# Side-chain swaps in a nanobody directed at a YCII-related protein

A phenylalanine, set between a proline and an aspartate in a helical stretch, is the most distinctive residue of the site examined here. The target is a YCII-related domain-containing protein from Acidobacteriaceae, possibly a single domain of it, and the binder is a 125-residue nanobody. All structures and binding effects below are computed, not measured.

Target sequence: MELMAHFFIKLIGPRPTFPFDMNESERALMTQHAQYFQERFNQRKVLIYGPVMDPQGPYGMGVLEVADDAEARGIMDADPSVVAGLNRYEMYPMKIGGAQASAV

Starting nanobody: QVQLVESGGGVVQPGRSLRLSCAASGSTLRLVFQGWYRQAPGKQRELVASIDIEVDITNYADSVKGRFTISRDNSKNTMYLQMNSLKPEDTAVYYCYAWFTMKISPNAAMFFFYWGQGTQVTVSS

Structure prediction before any mutation:
């Protein structure tokens, strides 16, 4: 039996109108961020991710599958958008109750 | 290249109406979400209204609920913002924005976000 930990990630942009009003440098960082998350998804470290259209301000979400909270923090602390100070994140342990495949 | 072009701004008296338009062009990507944000002089930008293209669900900022209505004309690929009962505090540059998606594999997509140049709305006596 493999023991894995799961974490919910909320990725929070610099303002409520982000990402819809990105300037050029912000757009470049978000491109690097997207590539970074795609690679972790391909490595099976990210199970689900995508933008959430909260009317109080959009945010990114992710569910990580990792060995422990140190690995989760290591992944998020190395996100180019977090390193650059563009985005910040909140991280909460969670348990998976169920998961279904969905079309993208 | 994606272009979003706003129009319909102007100067009006309080209590009057304006209709803003946002025409999208230059994309073969799937459009999934559109909306408006605004910026008044010296103020932070705020989200005004949004529409989920795929399920036709709308949301509005509390300050404009009941007065503003977002809609789309699918045949013209154009989004509208009907602004009724305008108040001086509605004075701002209004920007439309759009969210596009593109599949990159059977189980992953990329997201692209754009905004227009803005159109000025001025409500004054």
């Amino acid at each position: 039996m493999e023991l894995m930990a799961h974490f919910f990630i909320k990725l929070i942009g610099p303002r409520p109108t982000f990402p819809f009003d990105m300037n050029e440098s912000e757009r470049a960082l978000m491109t690097q961020h997207a590539q970074y998350f795609q690679e972790r998804f391909n490595q099976r470290k990210v199970l689900i991710y995508g933008p959430v259209m909260d009317p109080q301000g959009p945010y990114g979400m992710g569910v990580l599958e990792v060995a422990d909270d140190a690995e989760a923090r290591g992944i998020m602390d190395a996100d180019p958008s977090v390193v650059a100070g563009l985005n910040r994140y909140e991280m909460y342990p969670m348990k998976i109750g169920g998961a279904q495949a969905s079309a993208v | 290249q994606v272009q979003l072009v706003e129009s319909g701004g102007g100067v009006v008296q309080p209590g009057r109406s304006l209709r803003l338009s946002c025409a999208a062009s230059g994309s073969t990507l799937r459009l999934v979400f559109q909306g408006w944000y605004r910026q008044a002089p010296g103020k932070q930008r705020e989200l005004v209204a949004s529409i989920d293209i795929e399920v036709d669900i709308t949301n509005y900022a509390d300050s404009v609920k009941g007065r503003f209505t977002i809609s789309r004309d699918n045949s013209k690929n154009t989004m509208y913002l009907q602004m009724n009962s305008l108040k001086p505090e509605d004075t701002a540059v209004y920007y439309c924005y759009a969210w596009f998606t593109m599949k990159i594999s059977p189980n992953a997509a990329m997201f692209f976000f754009y905004w227009g140049q803005g159109t000025q709305v001025t409500v004054s006596s």

Numbering is sequential along each chain, not by an antibody scheme. The phenylalanine is target Phe20, initially contacted by binder Tyr97, Phe113 and Trp115. The binder's CDR3 loop also reaches target Pro51, Met53, Gln38, Phe41 and Val104. Each trial makes one swap in the incumbent, the best binder so far, and is compared with it.

## Trial 1: Asn107Lys

Binder Asn107, in CDR3, rests against Phe41 on a target helix. With Asn107Lys, the predicted verdict is neutral. Lysine keeps that contact and binder Ala108 joins it, but the new charge finds no salt bridge. Asparagine stays.

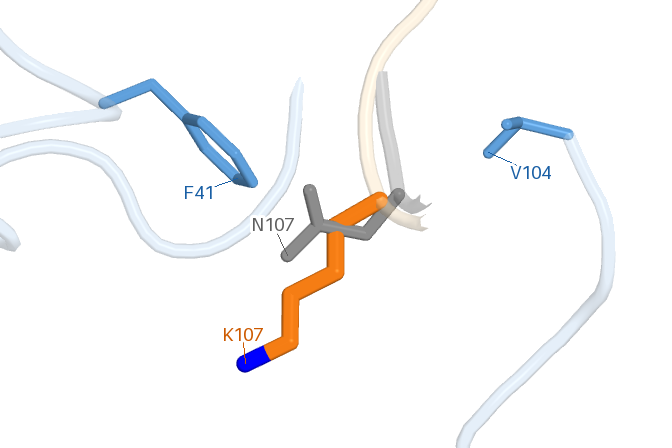
Asn107Lys near target Phe41 and Val104, with the old side chain gray, the new one orange and target residues blue. Each close-up shows one of several predicted models, with close polar atoms joined by dashes; the text follows the consensus of the predictions, so the two can differ.

## Trial 2: Phe111Leu

Binder Phe111, in CDR3, lies against Pro51 in a target strand. The Phe111Leu variant shows poorer predicted binding and is dropped. Leucine still reaches Pro51, while framework Tyr37 shifts from target Thr17 and Asp21 to Phe20. Aromatic faces stack well on proline rings, which may explain the preference for phenylalanine.

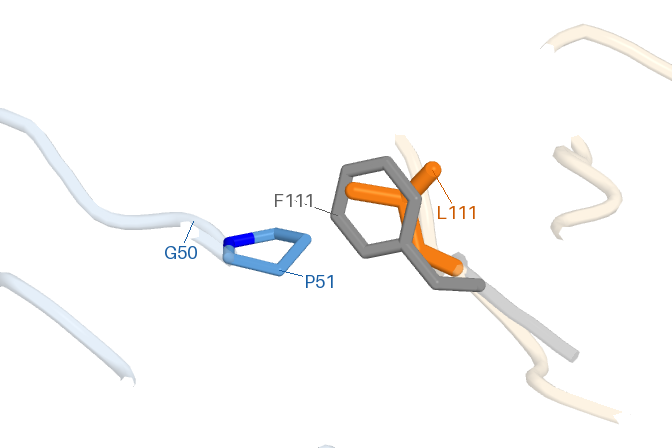
Phe111Leu beside target Gly50 and Pro51.

## Trial 3: Asn107Gly

This swap removes the binder side chain that meets target Phe41. The Asn107Gly variant is expected to bind less tightly than the incumbent and is discarded. Glycine only grazes target Phe41 and Val104. Reduced cover of the ring, or a more flexible loop, may be costly in this version of the binder.

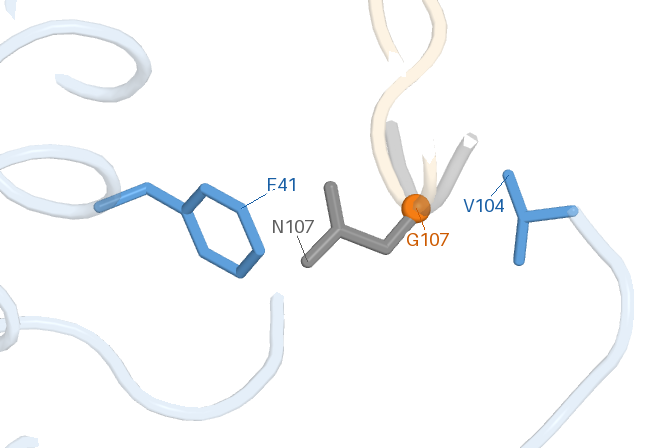
Asn107Gly with target Phe41 and Val104.

## Trial 4: Lys103Gln

Binder Lys103, in CDR3, touches Val104 at the target's C-terminus. With Lys103Gln present, the modelled grip on the target holds steady. Glutamine makes the same contact, suggesting that the positive charge contributes little. Lysine is retained.

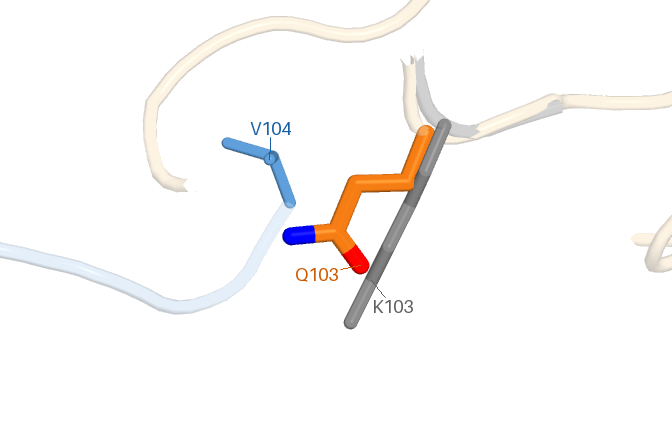
Lys103Gln beside target Val104.

## Trial 5: Phe33Ile

Binder Phe33, in CDR1, sits against the target's loop residue Met53. For Phe33Ile, the computed result is a loss of binding, so the incumbent stands. Isoleucine still meets Met53, and binder Tyr37 trades target Thr17 and Asp21 for Phe20, hydrogen bonding to its backbone. That bond evidently does not compensate, perhaps because an aromatic ring suits methionine's polarizable sulfur better than a branched chain does.

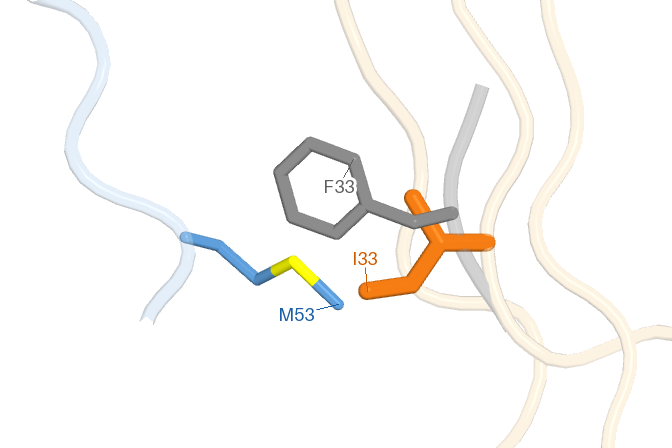
Phe33Ile against target Met53.

## Trial 6: Phe113Trp

Binder Phe113, in CDR3, contacts target Pro19, Phe20, Met22 and Pro51, and its backbone hydrogen bonds to target Arg27. Phe113Trp rates as neutral for predicted binding. Tryptophan preserves all these interactions and adds none, so the larger ring seems to fit without benefit. Phenylalanine stays.

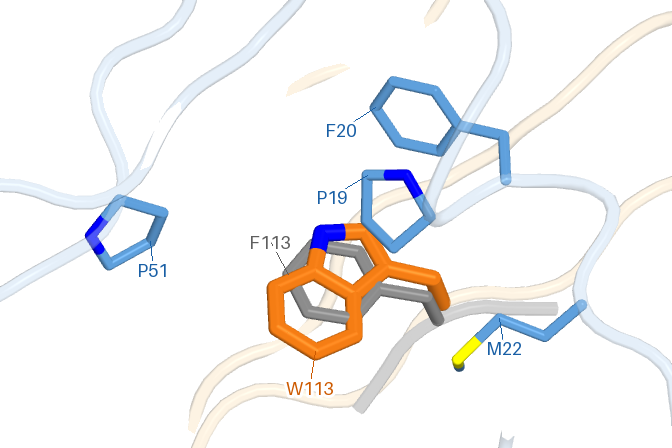
Phe113Trp among target Pro19, Phe20, Met22 and Pro51.

## Trial 7: Ala109Val

Binder Ala109, in CDR3, touches target Val104. The predicted verdict on Ala109Val is neutral, and it is not adopted. Valine keeps the contact, but binder Lys103 loses Val104 and framework Trp115 loses target Phe20 and Asp21. Any benefit from the added hydrophobic bulk may be offset by those losses.

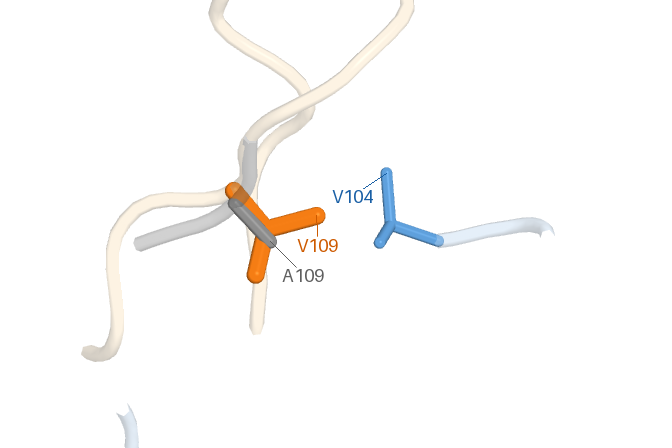
Ala109Val beside target Val104.

## Trial 8: Asn107Ile

Here the polar binder residue against target Phe41 becomes hydrophobic. The Asn107Ile variant shows weaker modelled binding and is rejected. Isoleucine and binder Ala108 both touch Phe41, as in the neutral lysine variant, so contacts do not explain the loss. Branching close to the backbone may suit this loop poorly.

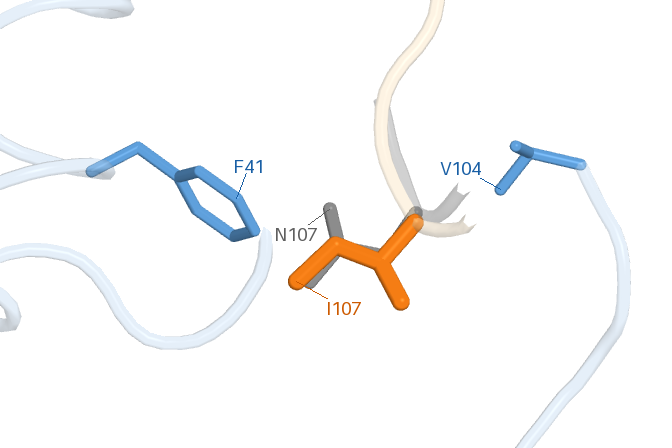
Asn107Ile near target Phe41 and Val104.

## Trial 9: Tyr97Val

Binder Tyr97, at the base of CDR3, lies against target Phe20. The Tyr97Val variant is predicted to bind more tightly and becomes the incumbent. Valine still touches Phe20, which binder Phe33 and Tyr37 now also reach. Binder Leu47 gains target Pro55, while Tyr37 and Arg45 draw back somewhat from target Asp21, and Arg45 moves away from the like charge of target Arg15.

The smaller side chain plausibly lets Phe20 settle among the binder's aromatic rings. Similar framework shifts accompany the losses in trials 2 and 5, so those shifts alone are unlikely to explain the gain.

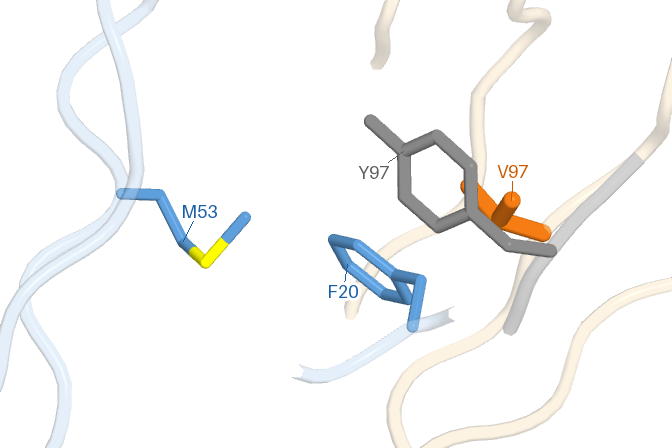
Tyr97Val with target Phe20 and Met53.

## Trial 10: Lys103Arg

Binder Lys103, which touches target Val104, is exchanged for another cation. With Lys103Arg in place, the computed hold on the target is about the same. Arginine only brushes Val104, which, together with the glutamine result, suggests that this contact matters little. Lysine remains.

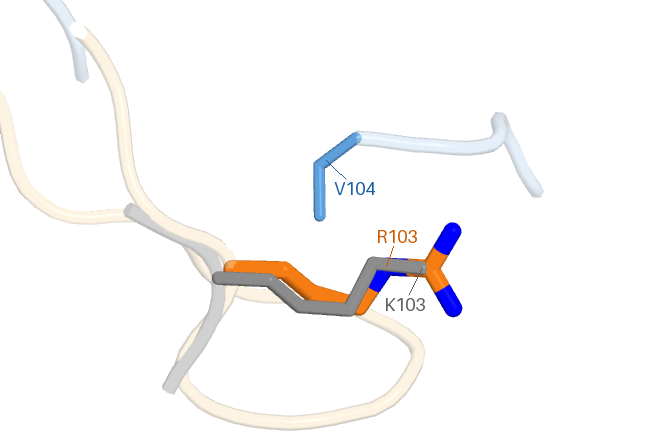
Lys103Arg near target Val104.

## Trial 11: Tyr114Phe

Binder Tyr114, at the end of CDR3, makes only glancing contact with target Phe20 and Arg27. For Tyr114Phe, the predicted result is parity with the incumbent, which is kept. Phenylalanine skims only Phe20, and binder Ala108 slips off target Phe41. The hydroxyl appears dispensable.

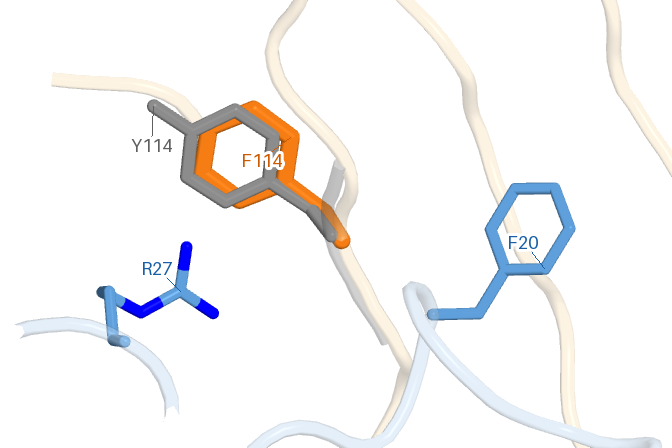
Tyr114Phe with target Phe20 and Arg27.

## Trial 12: Ala108Gln

In the incumbent, CDR3 residue Ala108 touches target Phe41. Ala108Gln rates as a winner for predicted binding and is carried forward alongside Val97. Glutamine keeps the Phe41 contact and hydrogen bonds to target Asn42, on the helix, and Tyr49, on a strand. Its amide can both donate and accept hydrogen bonds, and it probably helps by reaching polar partners that alanine cannot engage.

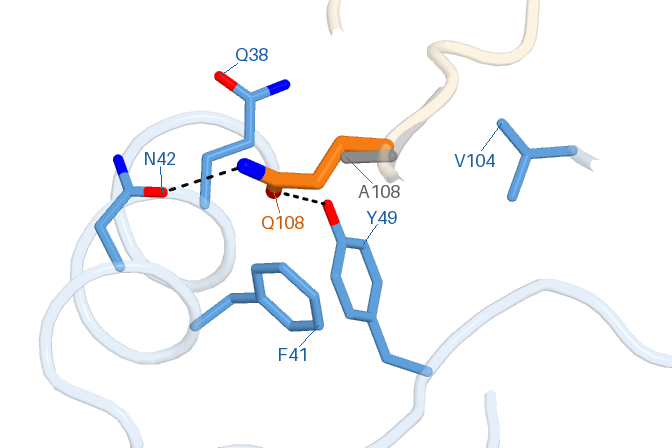
Ala108Gln among target Gln38, Phe41, Asn42, Tyr49 and Val104.

## Trial 13: Tyr114Phe

This swap is repeated with Gln108 present, where binder Tyr114 just grazes target Phe20. The computed verdict is again neutral, and tyrosine stays. Phenylalanine is equally peripheral. The backbone hydrogen bond from binder Phe113 to target Arg27 disappears without evident cost.

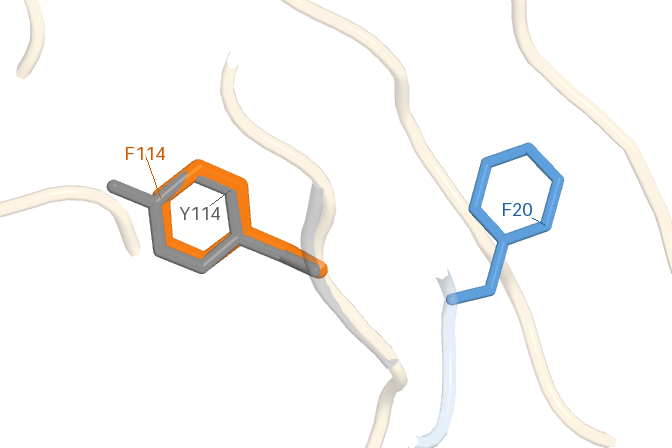
Tyr114Phe near target Phe20.

## Trial 14: Gln108Arg

Binder Gln108 lies against target Phe41 and bonds to Asn42 and Tyr49. The Gln108Arg variant shows poorer predicted binding, so glutamine is kept. Arginine retains Phe41 but hydrogen bonds to target Gln38 instead. Binder Ile104 loses Gln38, and Phe113 loses its bond to target Arg27. The likely lesson is that the Asn42 and Tyr49 bonds matter specifically, and a longer side chain that can only donate does not reproduce them.

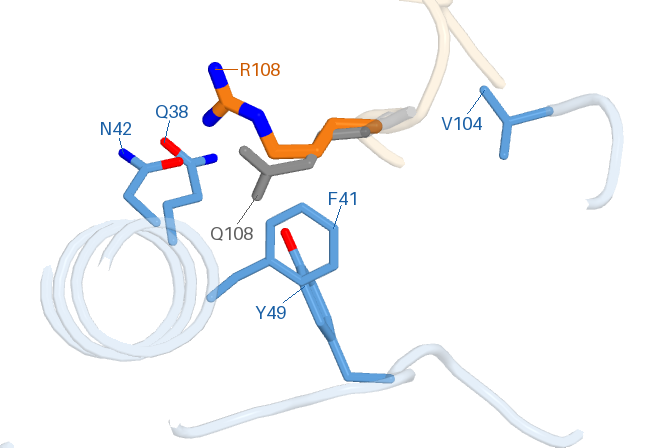
Gln108Arg among target Gln38, Phe41, Asn42, Tyr49 and Val104.

## Trial 15: Asn107Arg

Binder Asn107 still rests on target Phe41, now next to Gln108. The Asn107Arg variant is expected to bind about as well as the incumbent and is not adopted. Like lysine earlier, arginine keeps the contact without finding a new polar partner.

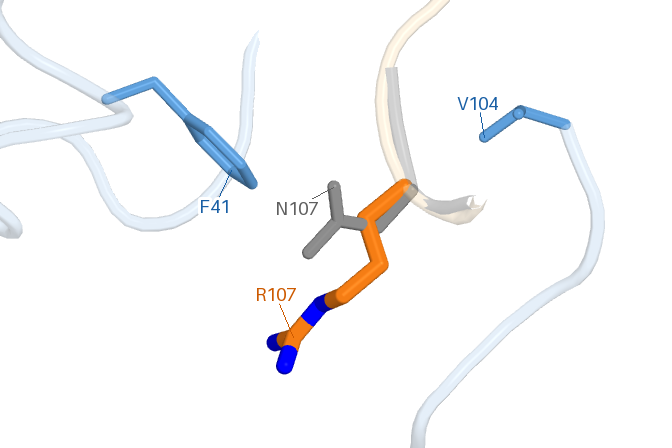
Asn107Arg near target Phe41 and Val104.

## Trial 16: Trp99Met

Binder Trp99, in CDR3, spans target Pro51 and Met53. With Trp99Met present, the modelled hold on the target tightens, and the variant becomes the incumbent. Methionine keeps Met53 but gives up Pro51, so added contact does not explain the gain. A slimmer, flexible side chain may ease crowding where the rigid indole sat.

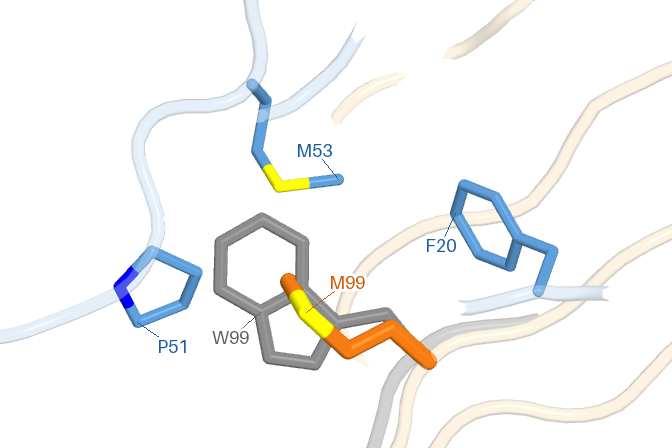
Trp99Met with target Phe20, Pro51 and Met53.

## Trial 17: Asn107Gly

The binder's Asn107 side chain, against target Phe41, is removed again, now with Val97, Met99 and Gln108 present. The computed result is parity in binding, and asparagine stays. Glycine scarcely reaches target Phe41 and Val104, as in trial 3, yet the penalty is gone. Gln108 may now secure this part of the loop, although the other adopted swaps could also be responsible.

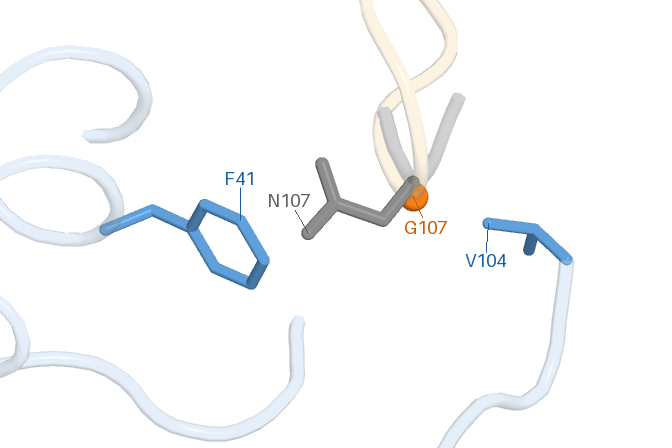
Asn107Gly with target Phe41 and Val104.

## Trial 18: Phe113Ala

Binder Phe113 now contacts target Pro19, Phe20 and Pro51, with its backbone bonded to Arg27. Phe113Ala rates as neutral for predicted binding and is not kept. Alanine loses Pro51 but retains the rest, and binder Met99 gains target Phe20, perhaps compensating. Since tryptophan is also tolerated, side-chain size seems to matter little here.

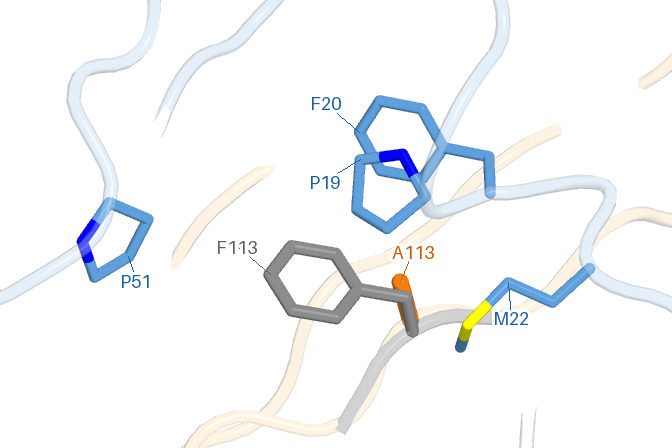
Phe113Ala among target Pro19, Phe20, Met22 and Pro51.

## Trial 19: Ile104Ser

Binder Ile104, in CDR3, leans on target Gln38. The predicted verdict on Ile104Ser is neutral, leaving the incumbent in place. Serine hydrogen bonds to Gln38, which binder Gln108 now also touches. A polar interaction appears to replace a nonpolar one at about equal value.

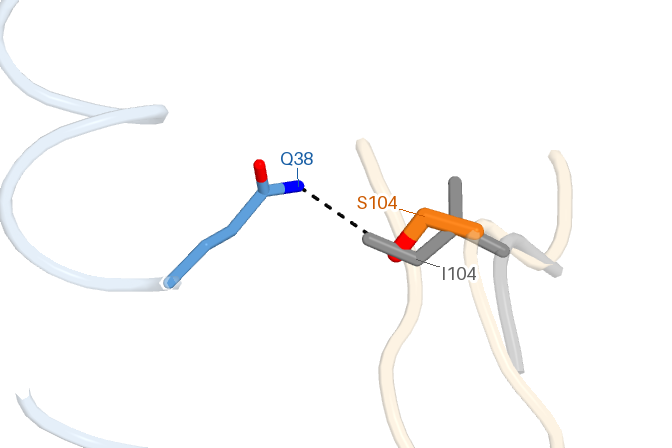
Ile104Ser beside target Gln38.

## The resulting design

The best design is Tyr97Val/Trp99Met/Ala108Gln. Its predicted binding is far better than that of the starting nanobody, and its interface is modelled with confidence.

Final nanobody: QVQLVESGGGVVQPGRSLRLSCAASGSTLRLVFQGWYRQAPGKQRELVASIDIEVDITNYADSVKGRFTISRDNSKNTMYLQMNSLKPEDTAVYYCVAMFTMKISPNQAMFFFYWGQGTQVTVSS

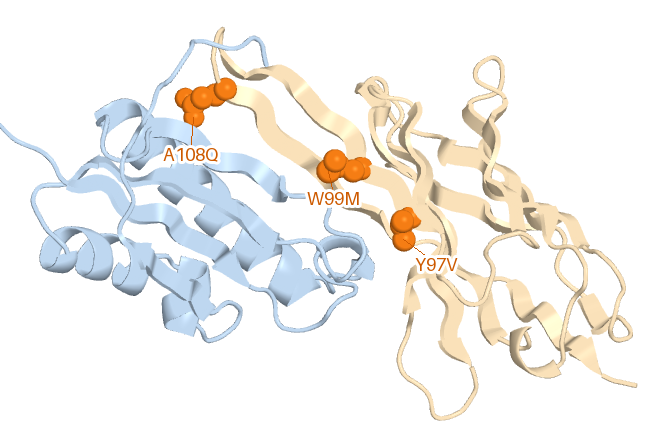
The final complex, with the target pale blue, the binder pale orange and the side chains that differ from the start as orange spheres.

## What this target wants from a binder

The predictions favor a hydrophobic surface around target Phe20, Pro51 and Met53, with bulk placed selectively. Valine is preferred to tyrosine at binder position 97, against Phe20, and methionine to tryptophan at 99, against Met53. Aromatic rings are preferred at 33, against Phe20 and Met53, and at 111, against Pro51. Framework Tyr37 and Trp115 complete the surroundings of Phe20, and Arg45 forms a salt bridge with target Asp21, although these framework positions are untested.

At target Phe41, Asn42 and Tyr49, the predictions favor glutamine at binder position 108, which combines contact with the ring and hydrogen bonds to its polar neighbors. Binder positions 103, 104, 109, 113 and 114 tolerate the swaps tried but gain nothing from them.

The models argue against aliphatic replacements for binder Phe33 and Phe111, arginine at 108 and isoleucine at 107. Glycine at 107 is tolerated only in the improved background. Overall, they favor fit over size and well-placed hydrogen bonds over added positive charge.